Researcher: The target is a ribbon-helix-helix protein repressor from a viral metagenome, possibly a single domain of it.

Target sequence: MNKFRIQFDISDNVLCQLKQWKEKGGYSSYGEVFKKALALYKLVVEETSKGGQILLINKKKEKQLIIL

Starting minibinder: SPRITIEMKVKGEDGEEVEISVTQDDDGVSVTIEVSGKSSPRKLVKKAKKAAKEAVKEAKKRGAPEEVIIAIQLAFFALVLLILQNS

Here is the predicted structure of the unmutated complex.
């Protein structure tokens, strides 16, 4: 007997942001936005678990450490 | 009080059950999807997909805003990942 359950509680603001990201990114579905977000999260978690760091470097070469 | 409430139960021919609960209030959308049965993970995903499509159809019929549709679709994608991760 297999049983699987998901519960999502998502604010309207976050849902509106997802809509904007899908539209601006030209994605065919919200699933594509979701998959890209998970891929980024996976990369950050994997690198930091090895003792590495993730740096965001903007156009001005300013660095921001990404901490999850 | 919630502005939108959708409750769905779908029963498959081999005893599969899918339950979807969707509520929207002033703070956002809550979606619960539960699927159970002795069927293979792939069959459970197919049943959940059908139920999620019906929930989206019902939400559109009731005039639900797009945010509700997005939430249902995201919850379904997450459920698929969960099911396949445990296959």
């Amino acid at each position: 007997m297999n049983k699987f359950r998901i519960q999502f509680d998502i604010s309207d603001n976050v849902l509106c942001q997802l809509k904007q990201w899908k539209e601006k990114g030209g994605y065919s579905s919200y699933g594509e936005v979701f998959k890209k977000a998970l891929a980024l999260y996976k990369l950050v978690v994997e690198e930091t678990s090895k003792g590495g760091q993730i740096l965001l470097i903007n156009k001005k070469k300013e660095k921001q450490l990404i901490i999850l | 009080s919630p502005r939108i409430t959708i409750e769905m139960k779908v029963k498959g021919e081999d005893g599969e059950e899918v339950e979807i609960s969707v509520t929207q209030d002033d703070d956002g959308v809550s979606v619960t999807i539960e699927v159970s049965g002795k069927s293979s993970p792939r069959k459970l995903v197919k049943k959940a997909k059908k139920a999620a499509k019906e929930a989206v159809k019902e939400a559109k019929k009731r005039g639900a805003p797009e945010e509700v549709i997005i939430a249902i679709q995201l919850a379904f994608f997450a459920l698929v990942l969960l099911i396949l991760q445990n296959s």

Modeller: All effects on binding are estimated from computed structures, and none has been tested by experiment.

Researcher: What does the first step, G37D+L79V in the binder, do?

Modeller: It ranks worse than the start, which remains the template. Binder G37 forms a backbone hydrogen bond with target N2, and L79, on helix 2, lies against target F4, R5 and I6. The variant has no reliably modelled pose. Valine may be too short, or aspartate may disturb the strand pairing.

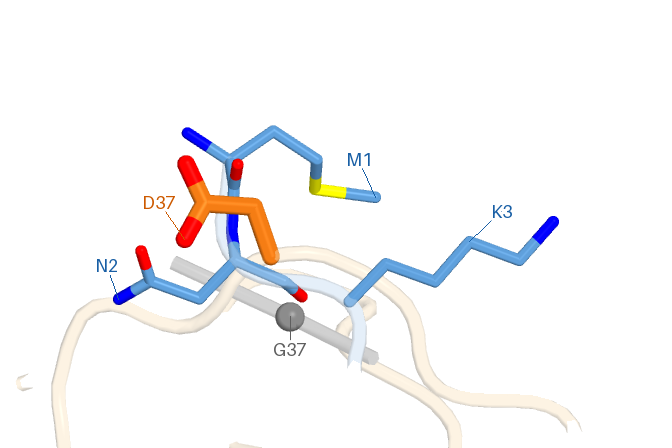
G37D laid onto the earlier pose, with the old side chain in gray, the new one in orange and target M1, N2 and K3 in blue. Here and below, any dashes link polar atoms that lie close in one sampled model; the text follows the consensus of the predictions, so the two can differ.

Researcher: And L44F+A75S?

Modeller: This pair is predicted to be strongly deleterious. Binder L44 reaches from helix 1 to target F4, while A75 only grazes target I6 and F8. The new pose is uncertain, but a bulkier ring or a hydroxyl could fit poorly in these nonpolar surroundings.

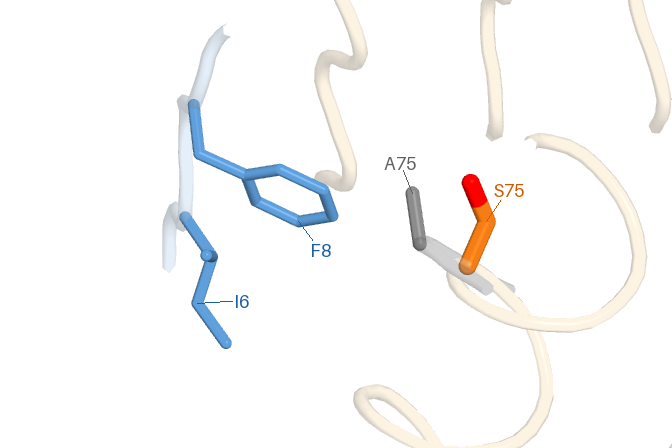
A75S beside target I6 and F8.

Researcher: How about D27V+A71S+A75P+I83V?

Modeller: That ranks worse. Binder V27 gains a backbone hydrogen bond to target D12, P75 meets target F8, V83 keeps target F4, and S71 stays marginal. Binder L79 loses target R5. The contacts hardly explain the decline, though proline may strain helix 2.

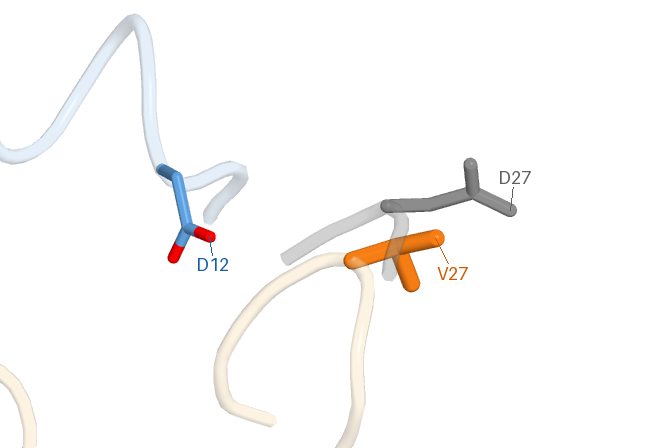
D27V beside target D12.

Researcher: What happens with V31L+E34A+E66D+I83L?

Modeller: It ranks far worse, with no dependable pose. In the template, V31 pairs with the backbone of target F8, I83 touches target F4, and E34 and E66 form salt bridges with target K3 and K19. Alanine removes one charge and aspartate pulls the other back, so weaker charge pairing may contribute.

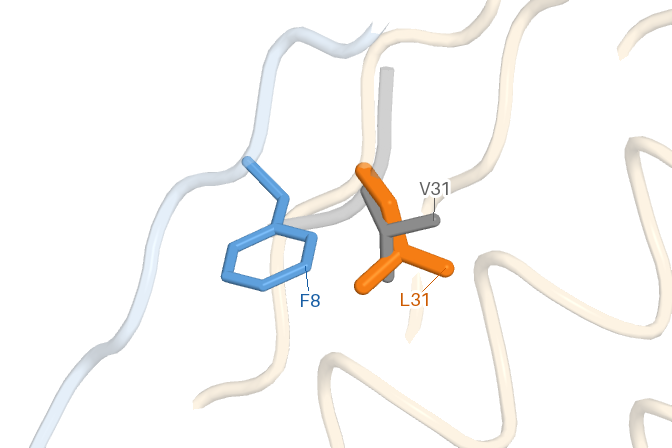
V31L beside target F8.

Researcher: Take D26E+A75F+L82Q+I83T.

Modeller: The prediction is strongly deleterious, and the binder cannot be placed with confidence. Its L82 and I83 cover target F4, which polar replacements would probably do less well. Phenylalanine at 75 might crowd target I6 and F8, while binder D26 only skirts target D12.

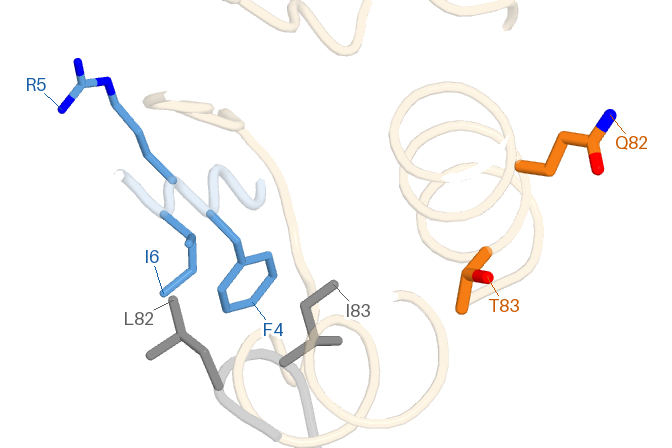
L82Q and I83T laid onto the earlier pose, near target F4, R5 and I6.

Researcher: And V35T+L82W+I83V+N86F?

Modeller: Again the variant ranks far worse and its pose is unresolved. All four positions border target F4, N86 only loosely, and binder V35 also bonds to its backbone. Adding two aromatics and a hydroxyl while trimming I83 may spoil the fit around that ring.

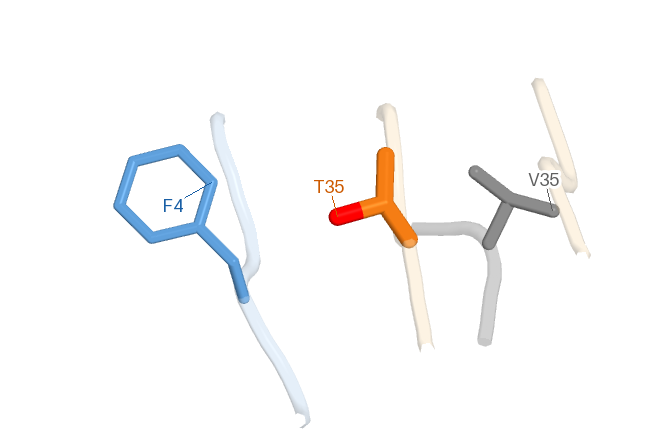
V35T beside target F4.

Researcher: What about E34G+F77Y?

Modeller: It is predicted to be deleterious. Binder Y77 keeps the phenylalanine's contacts with target G31 and F34 and adds target K35. Glycine at 34, however, gives up the salt bridge to target K3 and the side-chain contact with target R5. It also favors strands poorly, making it the likelier cause, though it is not isolated.

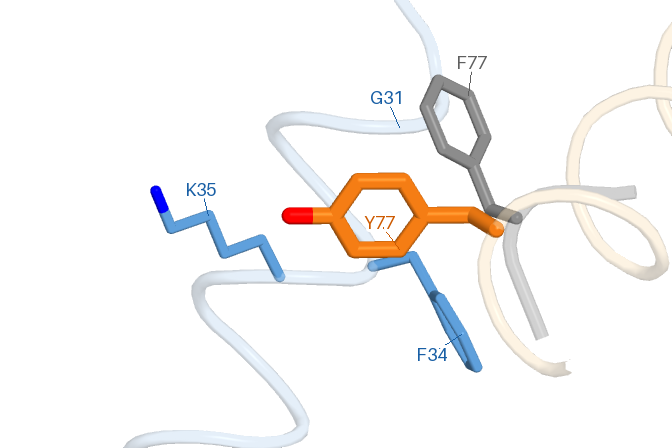
F77Y beside target G31, F34 and K35.

Researcher: What does Q24K do?

Modeller: It ranks better and becomes the template. Glutamine, on binder strand 2, only brushes target D12, whereas lysine forms a salt bridge with it. This lone mutation earns the credit, plausibly because its long, positive side chain complements the aspartate.

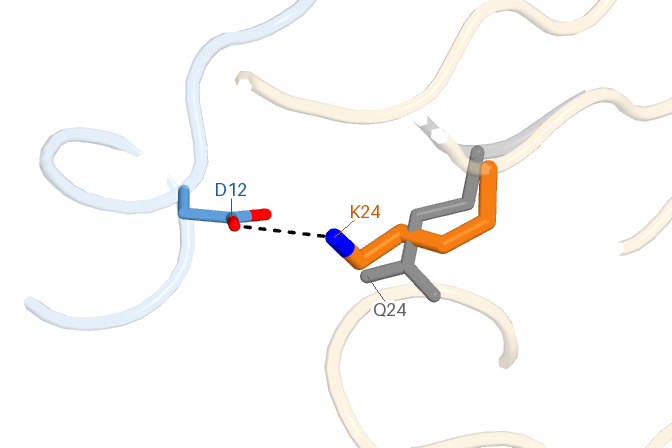
Q24K beside target D12.

Researcher: With K24 in place, how does E34Q+L82E fare?

Modeller: It ranks worse. Binder Q34 still lies along target K3 and R5 but loses the salt bridge. Binder E82 touches target F4 and I6 as leucine does, but puts a charge against nonpolar groups. The neighbors are unchanged, so the cost probably lies in the chemistry.

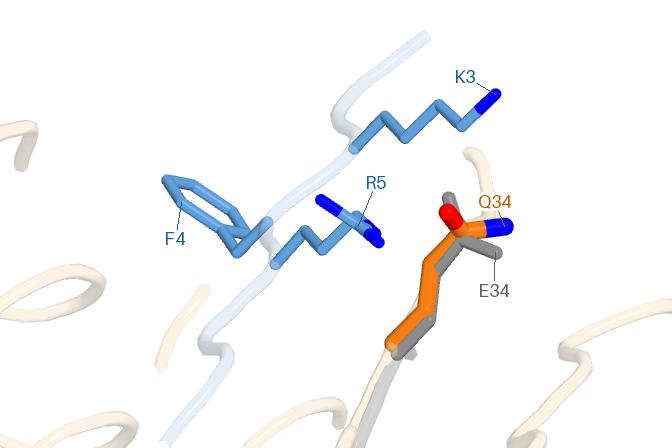
E34Q beside target K3, F4 and R5.

Researcher: And G28E+E66Q?

Modeller: That is predicted to be neutral, and the template stays. Where glycine makes little contact, binder E28 touches target D9, albeit with a like charge. Binder Q66 loses the salt bridge to target K19. That bridge seems dispensable here, unless gains such as binder V31 meeting target F8 offset it.

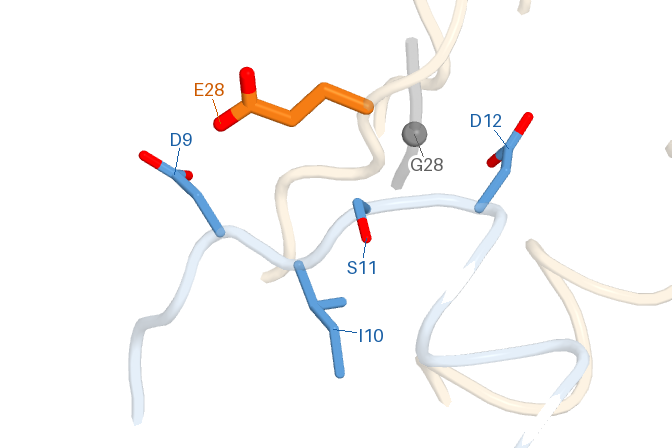
G28E beside target D9, I10, S11 and D12.

Researcher: What comes of V29I+I33L+E67K+L74Y?

Modeller: It ranks far worse. Binder I29 and L33 keep their backbone bonds to target I10 and I6, and K67 adds a salt bridge to target D12. Binder Y74 retains target F8 and F34, reaches target L18 and bonds to the backbone of target Y30. Meanwhile, binder D27 loses its backbone bond to target D12, and A78 loses target F34. Tyrosine may wedge the surfaces apart, but the contacts leave so large a drop unexplained.

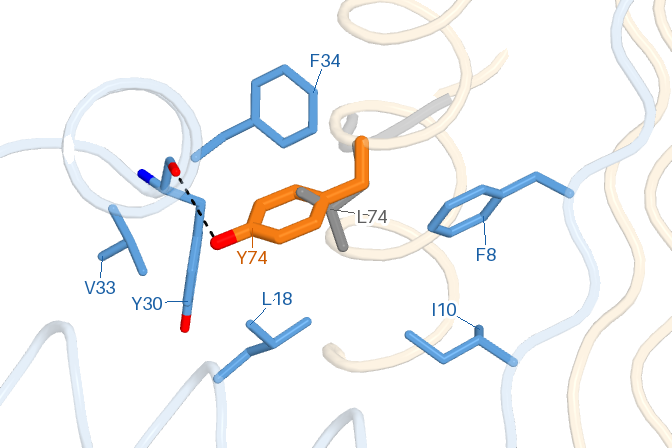
L74Y among target F8, I10, L18, Y30, V33 and F34.

Researcher: How about V29A+E66F+E67D+I83S?

Modeller: The combination is predicted to be deleterious. Binder A29 keeps its backbone bond but loses target L15, and S83 lets go of target F4. Binder F66 trades a salt bridge for nonpolar contact with target L15 and K19, while D67 sits near the like-charged target D12. Lost hydrophobic cover and repulsion could both matter.

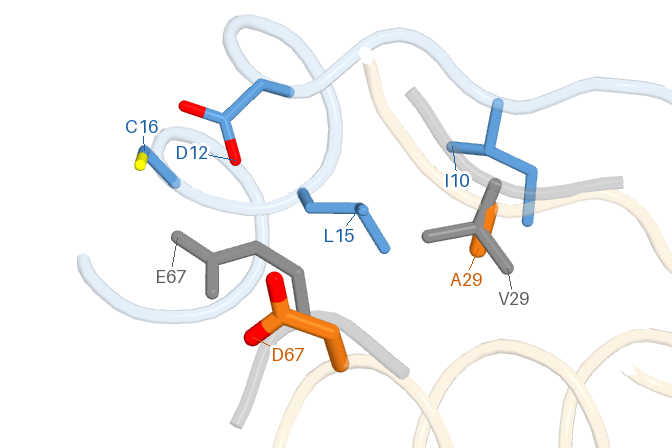
V29A and E67D near target I10, D12, L15 and C16.

Researcher: And G28H+E34D+K38F+L79R?

Modeller: It ranks far worse and yields no trustworthy pose. Arginine at 79 would bring a positive charge to the leucine's place by target F4, R5 and I6, and aspartate at 34 may fall short of target K3. The other two put rings where binder G28 skims target I10 to D12 and K38 meets target M1. No single cause can be separated.

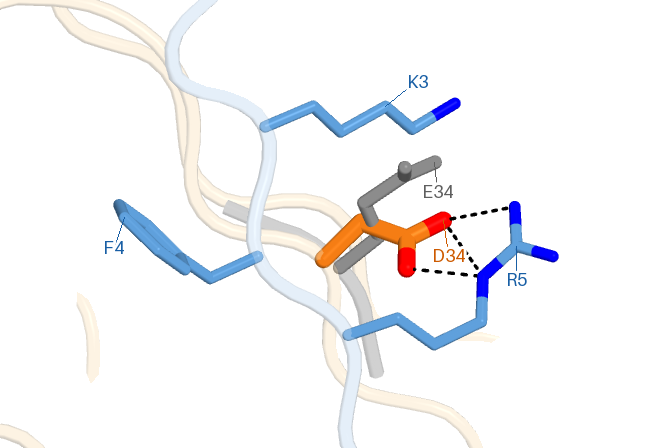
E34D beside target K3, F4 and R5.

Researcher: What does L74R+L79M+L81I+L82N do?

Modeller: It is predicted to be highly deleterious, and the pose is again uncertain. These helix 2 leucines together cover the target's hydrophobic F4, I6, F8 and F34. Arginine and asparagine would be costly to bury there, though the two milder substitutions may contribute.

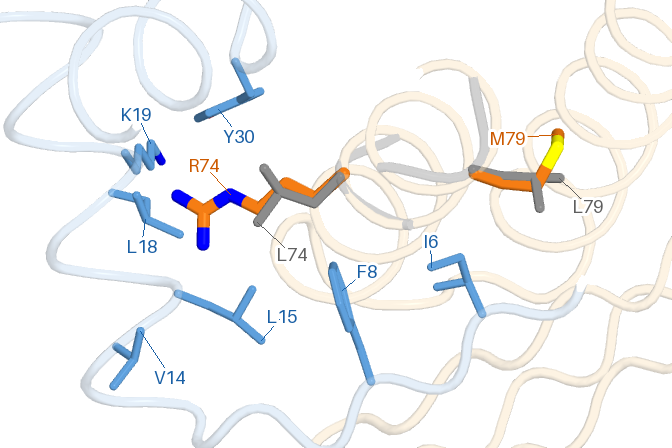
L74R and L79M laid onto the earlier pose, near target I6, F8, L15, L18 and Y30.

Researcher: And A75G?

Modeller: It ranks about the same, so the template keeps alanine. Both residues make only glancing contact with target I6 and F8, suggesting that the methyl group adds little here.

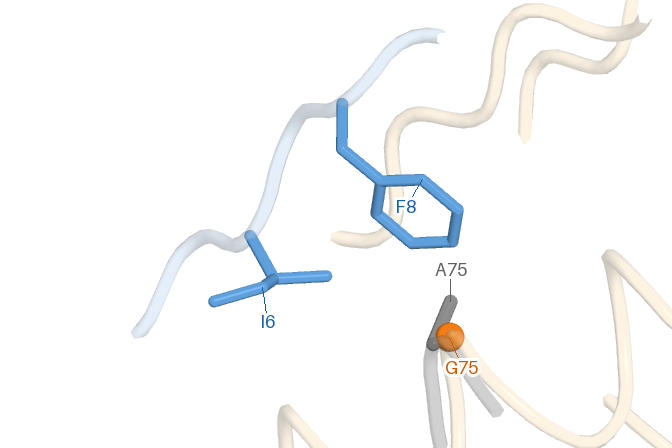
A75G beside target I6 and F8.

Researcher: How does S36V+K38S+E67L+L81H turn out?

Modeller: It is predicted to be beneficial, and all four mutations enter the template. Binder V36 adds target M1 to the serine's contact with target K3, while S38 largely withdraws from that methionine. Binder L67 extends from target L15 to D12 and C16, and H81 reaches target L38 as well as F34. Broader packing, valine's preference for strands and one less negative charge near target D12 could each help.

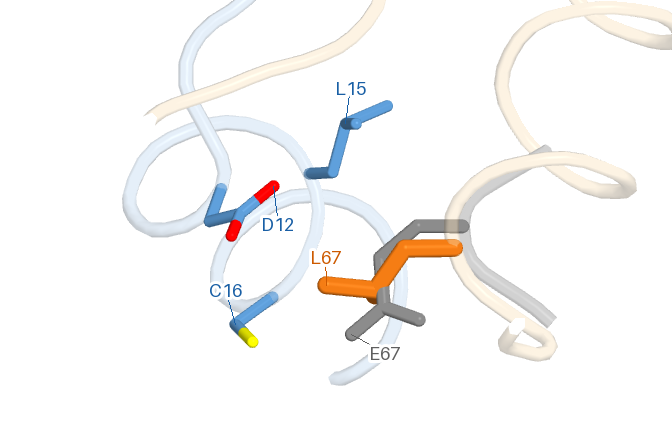
E67L beside target D12, L15 and C16.

Researcher: From there, what about D27H+G37M+L44Y+A78I?

Modeller: That ranks worse. Binder H27 and M37 preserve the backbone bonds to target D12 and N2. However, Y44 loses the leucine's hold on target F4, and I78 keeps target F8 and F34 but loses I6. Binder L74 also slips off target F8, so the bulkier residues may be shifting the helices.

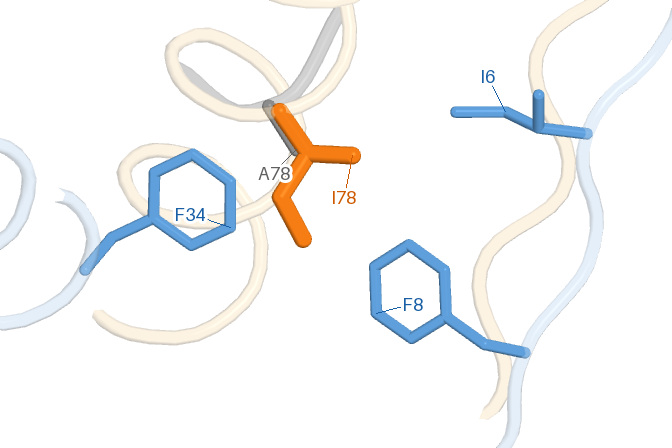
A78I beside target I6, F8 and F34.

Researcher: And L67N+A78M?

Modeller: This pair ranks better and gives a new template. Binder N67 gives up target C16 but keeps L15 and hydrogen-bonds to target D12. Binder M78 touches target I6, F8 and F34, as alanine does. Its flexible, unbranched chain may fill that space more fully than alanine and more comfortably than isoleucine, though the two mutations share the credit.

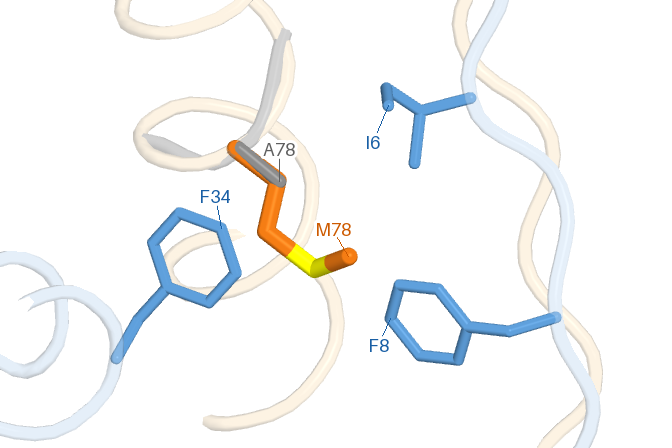
A78M beside target I6, F8 and F34.

Researcher: What does S38V do?

Modeller: It is predicted to be strongly deleterious and is not kept. Serine in this binder loop just grazes target M1, and valine just grazes target N2. Further away, binder T32, I33 and L44 lose side-chain contact with target Q7, I6 and F4, respectively. The local contacts don't explain the drop. Since lysine and serine are tolerated, while phenylalanine also appears in a poor variant, the loop may need a polar residue to hold its shape.

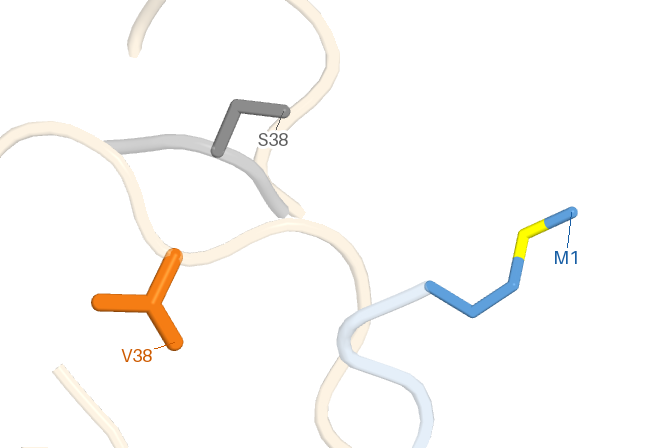
S38V beside target M1.

Researcher: Which design is best overall?

Modeller: The template carrying Q24K+S36V+K38S+E67N+A78M+L81H, which ranks far better than the start and has a confidently modelled interface.

Final sequence: SPRITIEMKVKGEDGEEVEISVTKDDDGVSVTIEVVGSSSPRKLVKKAKKAAKEAVKEAKKRGAPENVIIAIQLAFFMLVHLILQNS

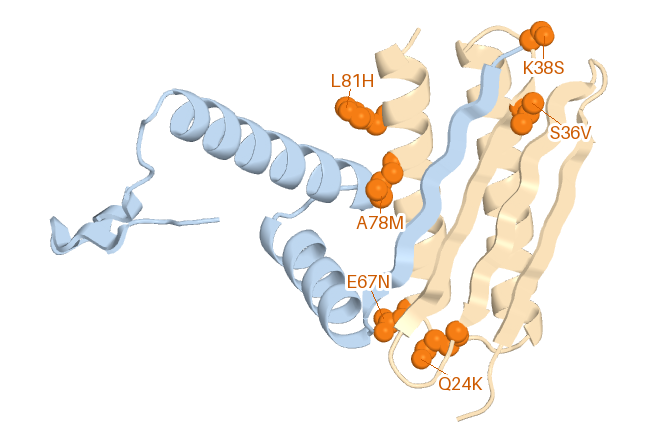
The final complex, with the target in pale blue, the binder in pale orange and side chains that differ from the start as orange spheres.

Researcher: What does this target want from a binder?

Modeller: The predictions favor a strand that pairs with the target's N-terminal strand, backed by a hydrophobic helix. Binder positions 29, 31, 33, 35 and 37 bond to the backbones of target I10, F8, I6, F4 and N2. Aliphatic side chains at binder 35, 44, 79, 82 and 83 surround target F4, while L74 and M78 cover target F8, and V29 and I70 cover target L15. At the margins, V36 suits target M1 and K3, and H81 suits target F34 and L38.

Among polar contacts, they favor lysine at binder 24 and asparagine at 67 for target D12, and glutamate at 34 for target K3 and R5. The salt bridge from binder E66 looks less important.

They disfavor valine at binder 38 and, on the weaker evidence of combined mutations, aromatics at 44 or 74, anything larger than alanine at 75, loss of the glutamate at 34, and charged or polar side chains at 74, 79, 82 or 83, where the binder covers the target's hydrophobic face.